# Side-chain changes in a minibinder designed against ArsD

The binder covered a surface of ArsD, a protein of bacterial arsenical resistance operons, formed by short helices and their neighbouring loops. This surface presented proline, valine, leucine and methionine side chains, interspersed with polar and charged groups.

Target sequence: MKIEIYDPAMCCSTGVCGPSVDPELVRMQEVLRQIEKQAAKVKVDRFGLSSAPQAFVANSVVADLLKNEGPECLPLVFIDREMVAKGKYPSNEQLQAIMKRERIDVAFGKKNKAGSCCCGTDCC

Starting binder, 72 residues: SPLKEKYIIVDGINFRAMLIRAENGEPYLVAIFRDKKTGKIYALLFGLDSDNFSDKIIEKYARRLLRWARRQ

All structures were computed, and effects on binding were judged from those predictions rather than measured at the bench.

In the starting model, binder strands 2 and 3 lay against the helical stretch carrying target Pro53, Gln54 and Val57. Strand 4 met target Met10, Leu49, Leu66 and Pro71, and Trp68 of the binder helix also touched Met10 and Pro71. Each mutant was made from, and compared with, the current lead, meaning the best design up to that point.

## Strands 2 and 3 and nearby loops

A22L/I32L was expected to hurt binding severely. Binder Ala22, on strand 2, had rested against target Val57, and Ile32, on strand 3, against target Ser50. The mutant could not be placed reliably on the target, so neither the added bulk at position 22 nor the altered branching at 32 could be singled out.

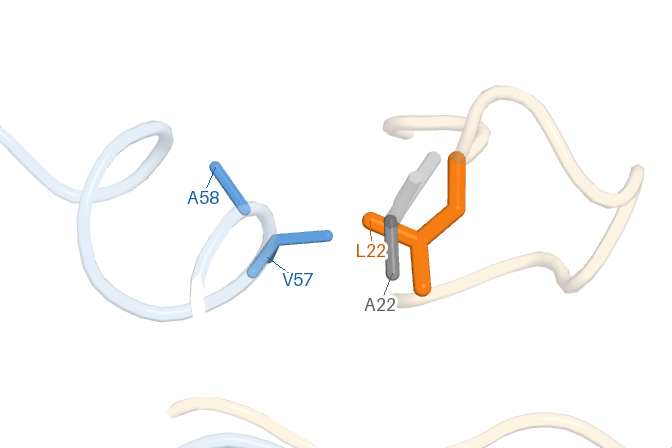
The A22L change beside target Val57 and Ala58, with the old side chain in gray, the new one in orange and target residues in blue. Each close-up shows one of several predicted models, with close polar atoms joined by dashes; only those that persist from model to model count as bonds in the text.

For Y28M/V30M, both on strand 3, the expected harm was also large. The ring of binder Tyr28 had covered target Val57 and Ala63, while binder Val30 only grazed target Leu49 and Pro53. Two flexible methionines may have offered a less well-defined surface, but there was no dependable model of the complex in which to check this.

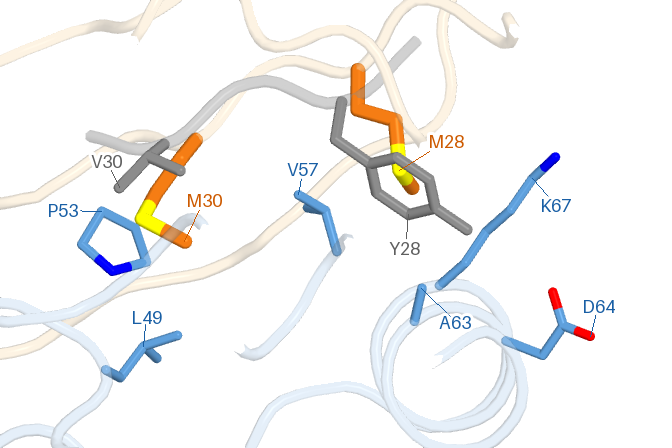
Y28M/V30M with target Leu49, Pro53, Val57, Ala63, Asp64 and Lys67.

The loop changes E23D/L48F were expected to make little difference and were not kept. Binder Glu23 had brushed target Val57 and Ala58, whereas the shorter aspartate made no lasting contact, and neither did either residue at position 48. Elsewhere, gains and losses may have offset each other. Binder Arg21 gained a backbone hydrogen bond to target Gln54 and binder Ile41 met target Met10 and Cys11, but binder Glu26 lost its salt bridge to target Lys67 and binder Leu45 left target Leu49.

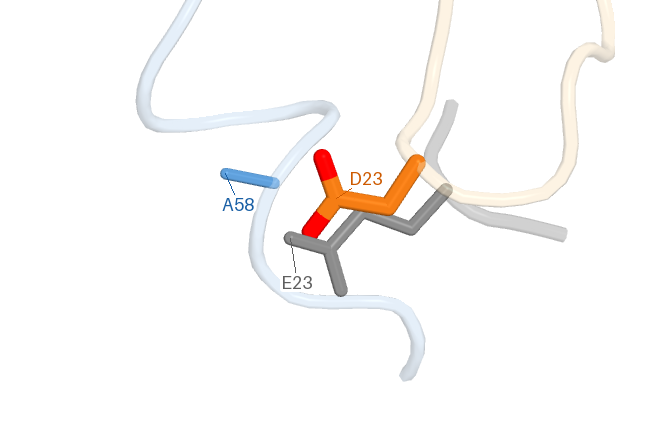
The E23D change near target Ala58.

## Strand 4 opposite target Leu49 and Pro71

A43E was expected to hurt. The methyl group of binder Ala43 had sat against target Leu49, and with glutamate there the binder found no convincing placement. A longer, charged side chain probably suited this close, nonpolar contact poorly, since burying a carboxylate strips it of water.

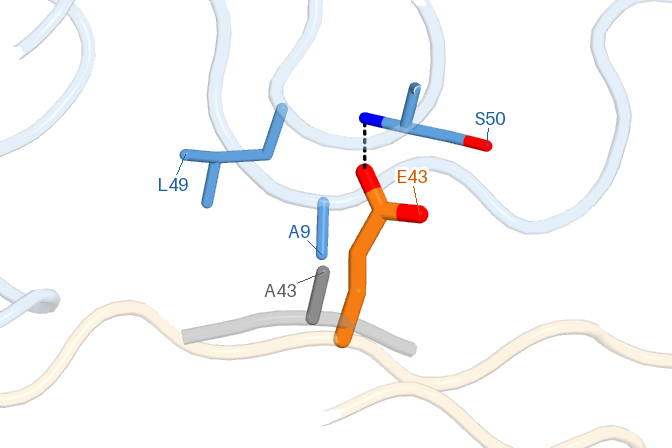
A43E with target Ala9, Leu49 and Ser50.

Leucine at the same position, A43L, was expected to hurt badly. Again no trustworthy complex emerged to show what replaced the contact of alanine with target Leu49. Because leucine is nonpolar, the two mutants together suggested that the site lacked room, whatever the polarity of its occupant.

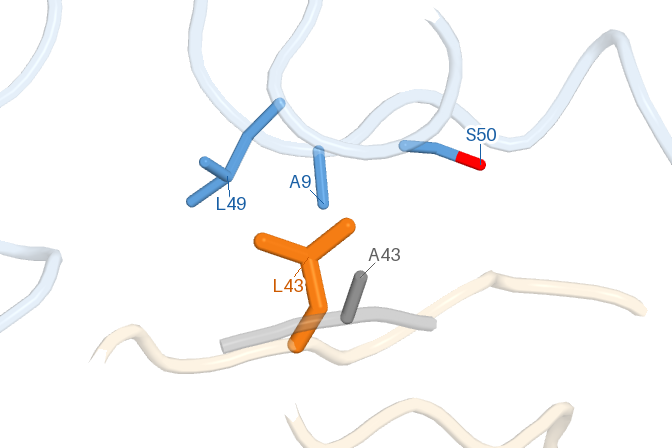
A43L with target Ala9, Leu49 and Ser50.

The neighbouring change L44W was expected to help greatly, and this mutant became the current lead. Binder Leu44 had packed only against target Pro71. Tryptophan lay across both Gly70 and Pro71 and formed a hydrogen bond to the backbone of target Leu66. Its indole combines a broad face with an NH donor that leucine lacks, a plausible match for a site offering both a proline ring and accessible backbone. Along the same strand, binder Ile41 gained contacts with target Ala9, Met10 and Cys11, although binder Leu45 parted from target Leu49.

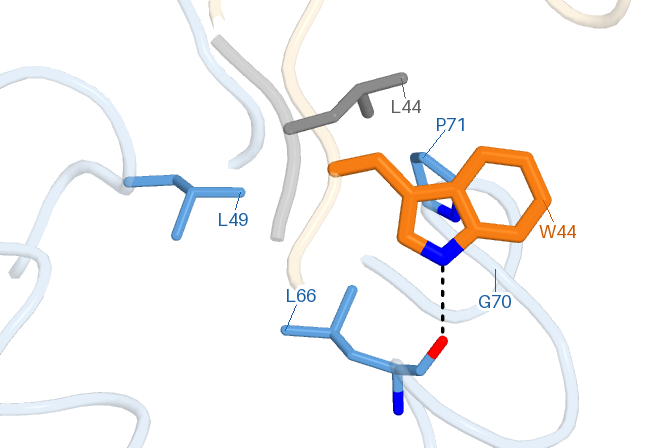
The L44W change among target Leu49, Leu66, Gly70 and Pro71.

## The helical patch around target Gln54 and Val57

S1G, at the binder's amino terminus, was expected to be neutral and was not carried forward. Ser1 had made a backbone hydrogen bond to target Gln54, which glycine merely skimmed. Chain ends tend to be mobile and solvated, so this bond probably contributed little.

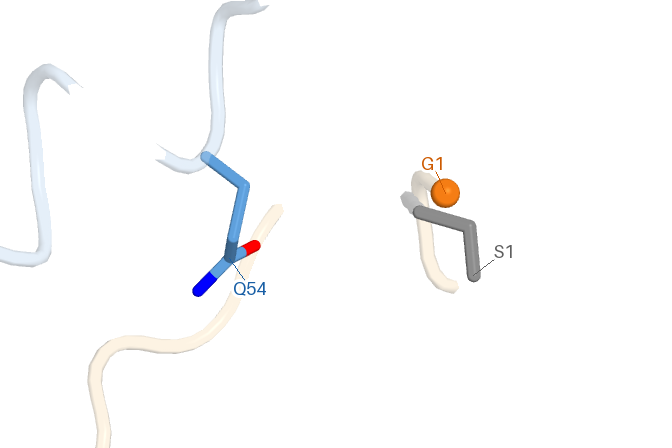
S1G beside target Gln54.

Made on its own, Y28M was expected to hurt. Methionine kept the tyrosine's contact with target Val57 but exchanged Ala63 for Lys67. A new hydrogen bond from binder Arg16 to target Ser50, and new packing of binder Glu23 against target Ala58, did not compensate. The flat, rigid tyrosine ring appeared to fit this surface better than a flexible chain.

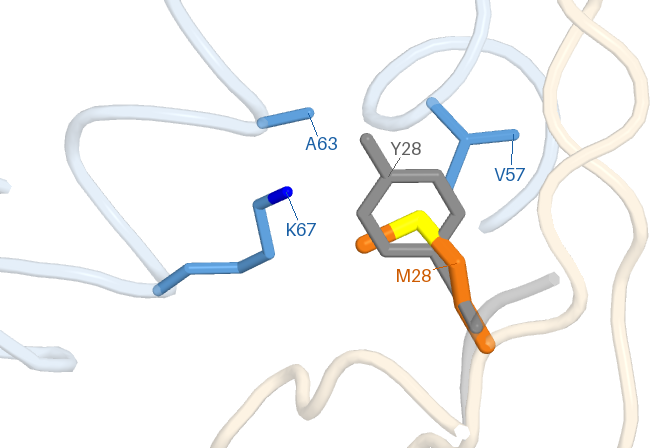
Y28M with target Val57, Ala63 and Lys67.

## Strand 4 between target Met10 and Pro71

The double change I41F/W44A was expected to hurt binding. Phenylalanine at binder position 41 retained target Ala9 and Met10 but lost Cys11. Alanine at 44 gave up the hydrogen bond to target Leu66 and the packing against Gly70, leaving only glancing contact with Leu49 and Pro71. Removal of the indole was the larger structural loss, although the effects of the two changes could not be separated.

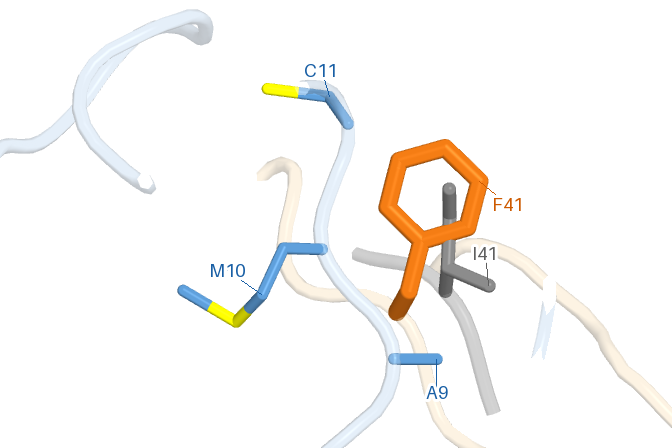
The I41F change beside target Ala9, Met10 and Cys11.

With W44V, binding was expected to suffer heavily. Valine still touched target Pro71, but it neither covered Gly70 nor bonded to the Leu66 backbone, and binder Ile41 lost target Cys11. A short, branched side chain with no donor seemed a poor fit here. Size alone did not explain the result, since the mutant carrying the still smaller alanine, alongside I41F, had lost less.

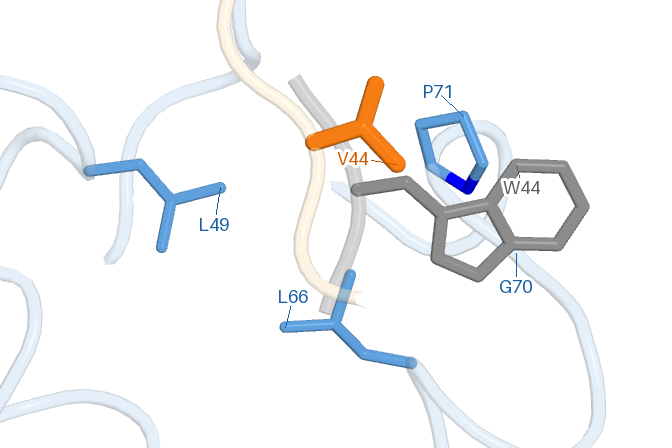
W44V among target Leu49, Leu66, Gly70 and Pro71.

## Positions on and off the contact face

K4R/P27Y was expected to help, and both changes joined Trp44 in the current lead. Neither binder position 4, on strand 1, nor 27, on strand 3, made persistent contact with the target before or after. The only gain was packing of binder Val30 against target Pro53, so the contacts explained little. Proline lacks a backbone NH and often disrupts strands, and its removal may have steadied the sheet, but neither change was examined alone.

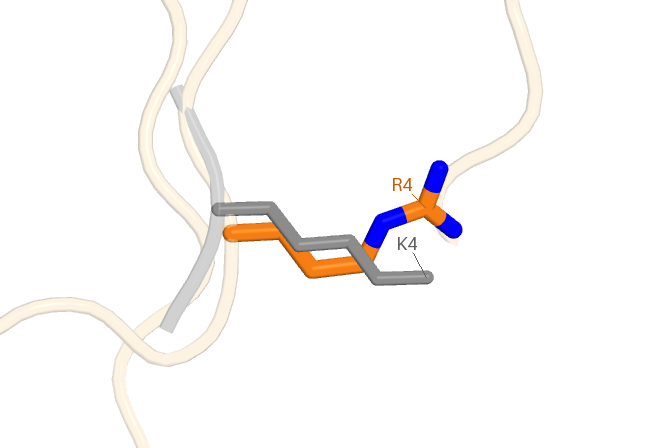
The K4R change, with no target residue near enough to be drawn.

Y28W/A43R was expected to hurt severely. In the current lead, binder Tyr28 lay against target Val57, Ala63 and Lys67, and binder Ala43 against target Leu49. The mutant yielded no reliable bound arrangement. Crowding by arginine would agree with the glutamate and leucine results at position 43, though the larger ring at 28 may also have contributed.

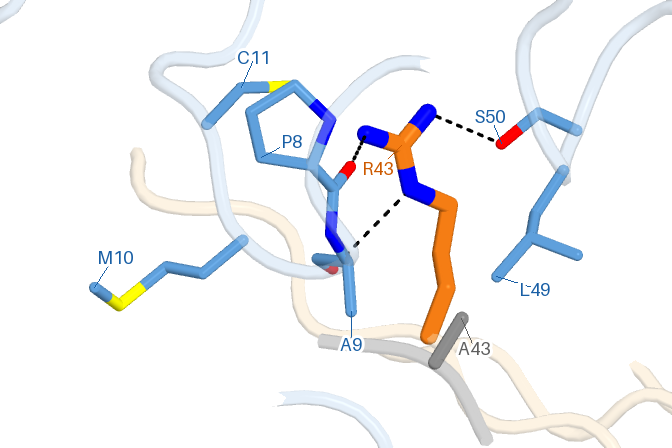
A43R with target Pro8, Ala9, Met10, Cys11, Leu49 and Ser50.

Considerable harm was likewise expected from S1Q/Y28R. Binder residue 1 only brushed target Gln54 in either form. Arginine at 28 kept target Val57 and formed a salt bridge with Asp64, but lost the tyrosine's packing against Ala63 and Lys67. Binder Glu26 also came close to the similarly charged target Asp64. An ion pair was probably a poor substitute for the ring, in keeping with the result for Y28M.

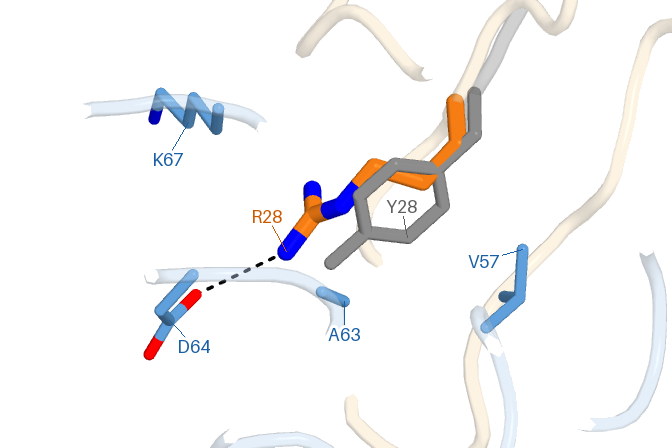
The Y28R change with target Val57, Ala63, Asp64 and Lys67.

## The sheet over target Ser50, Pro53 and Pro71

R16N/F46K was expected to hurt a great deal. Binder Arg16, on strand 2, had donated a hydrogen bond to the backbone of target Ser50, and Phe46, on strand 4, had lightly touched target Lys67. Asparagine has less reach than arginine, and the new lysine might have been repelled by Lys67. Both ideas remained conjecture, because the mutant's position on the target was uncertain.

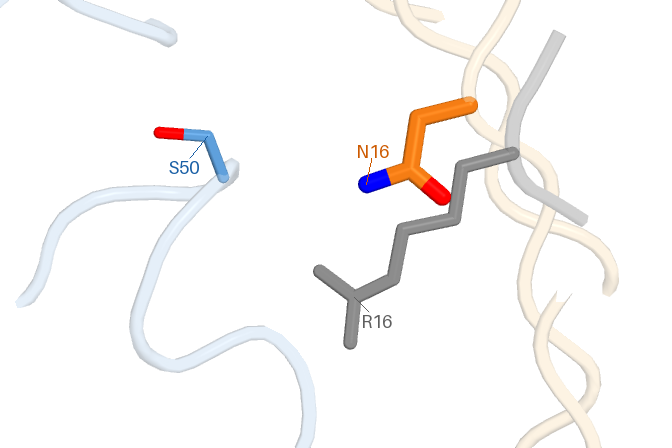
R16N near target Ser50.

V30L, on strand 3, was expected to hurt sharply. Leucine kept the valine's contact with target Pro53 and added Leu49, while binder Ser1 regained its bond to target Gln54 and binder Ala22 its contact with target Val57. However, binder Arg16, Met18 and Ile20 lost their respective contacts with target Ser50, Pro53 and Gln54. Leucine may have shifted the seating of the sheet at the expense of strand 2.

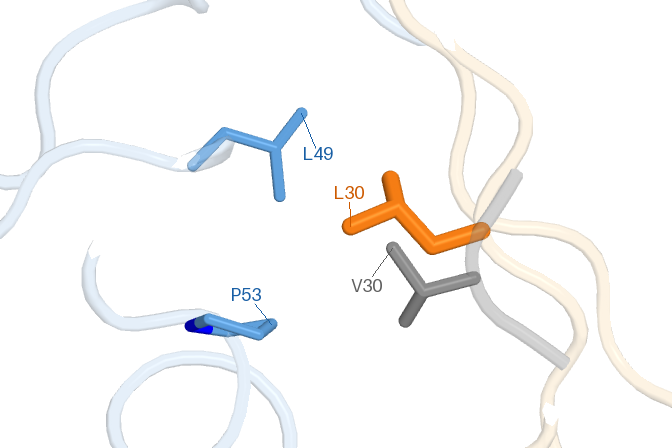
V30L with target Leu49 and Pro53.

V30F/G39Q was expected to leave binding about the same, and the current lead was retained. Like leucine, phenylalanine reached target Leu49 and Pro53, and binder Arg16 lost its bond to target Ser50, but this time the packing of binder Met18 and Ile20 survived. Binder Glu26 approached the like charge of target Asp64, and position 39, on strand 4, only grazed target Cys11 with either residue. Bulk alone therefore seemed not to explain V30L. Shape may have mattered, or Gln39 may have offset a cost.

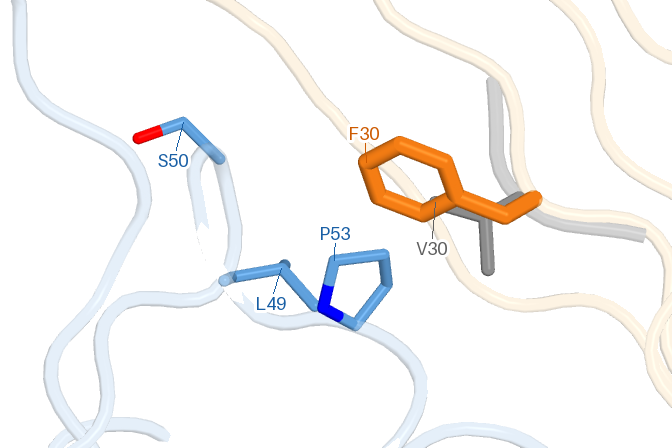
The V30F change with target Leu49, Ser50 and Pro53.

I20F/W44Q was expected to help, and the mutant became the current lead. On binder strand 2, phenylalanine met the same target residues as isoleucine had, Pro53, Gln54 and Val57. Glutamine at 44 kept target Pro71 but lost Gly70 and the hydrogen bond to Leu66. Binder Arg16 also lost its bond to target Ser50, and binder Ile41 its contact with target Ala9. These contacts did not account for the improvement. The phenyl ring may have fitted its patch more closely, and glutamine, which is long and polar, may have suited a site near accessible backbone, but neither change could be credited separately.

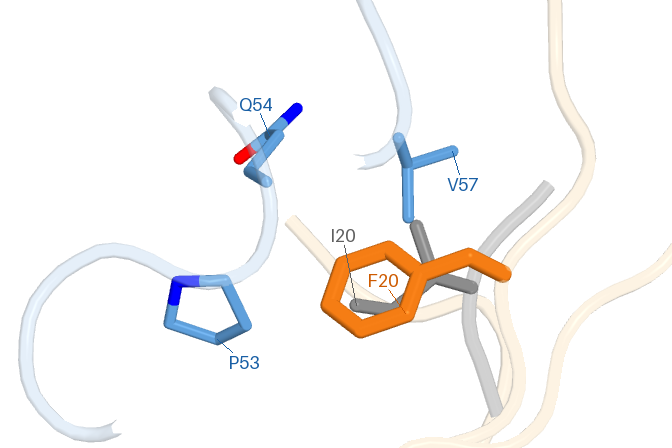
I20F with target Pro53, Gln54 and Val57.

## The interface as a whole

The best design overall carried K4R/I20F/P27Y/L44Q relative to the start. It was predicted to bind far better than the starting binder, and its interface was modelled with confidence.

Final binder: SPLREKYIIVDGINFRAMLFRAENGEYYLVAIFRDKKTGKIYAQLFGLDSDNFSDKIIEKYARRLLRWARRQ

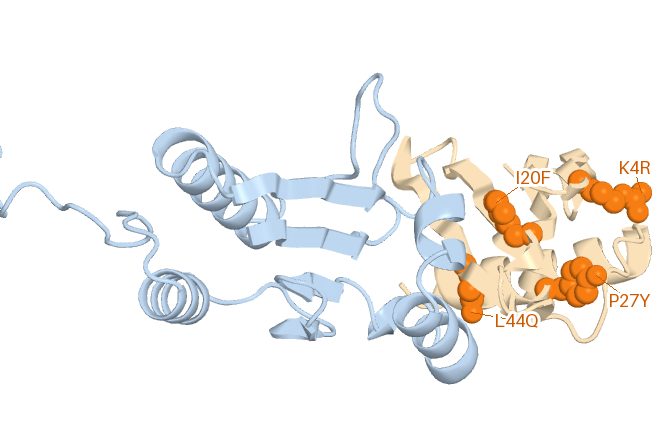
The whole final complex, with the target in pale blue, the binder in pale orange and side chains that differ from the start as orange spheres.

The predictions favored a largely nonpolar sheet face over target Pro53, Val57 and Ala63, supplied by binder Met18, Phe20, Tyr28 and Val30. Tyrosine was preferred at 28, where every mutant replacing it fared worse, and alanine at 43, against target Leu49. Around this core, binder Ile32 met target Ser50, Ile41 covered the target loop from Met10 to Cys12, and Leu45 met target Leu66. Binder Trp68 lay against target Pro71 and hydrogen-bonded to Glu72, while binder Glu26 paired with target Lys67 despite the nearby Asp64.

At binder position 44, facing target Pro71, the predictions strongly favored tryptophan over leucine or valine, and accepted glutamine in the company of Phe20. They also favored Arg4 and Tyr27 as a pair, away from direct contact. They argued against larger side chains at 43, whether charged or nonpolar, against flexible replacements for Tyr28, against leucine at 30, and against small aliphatic residues at 44.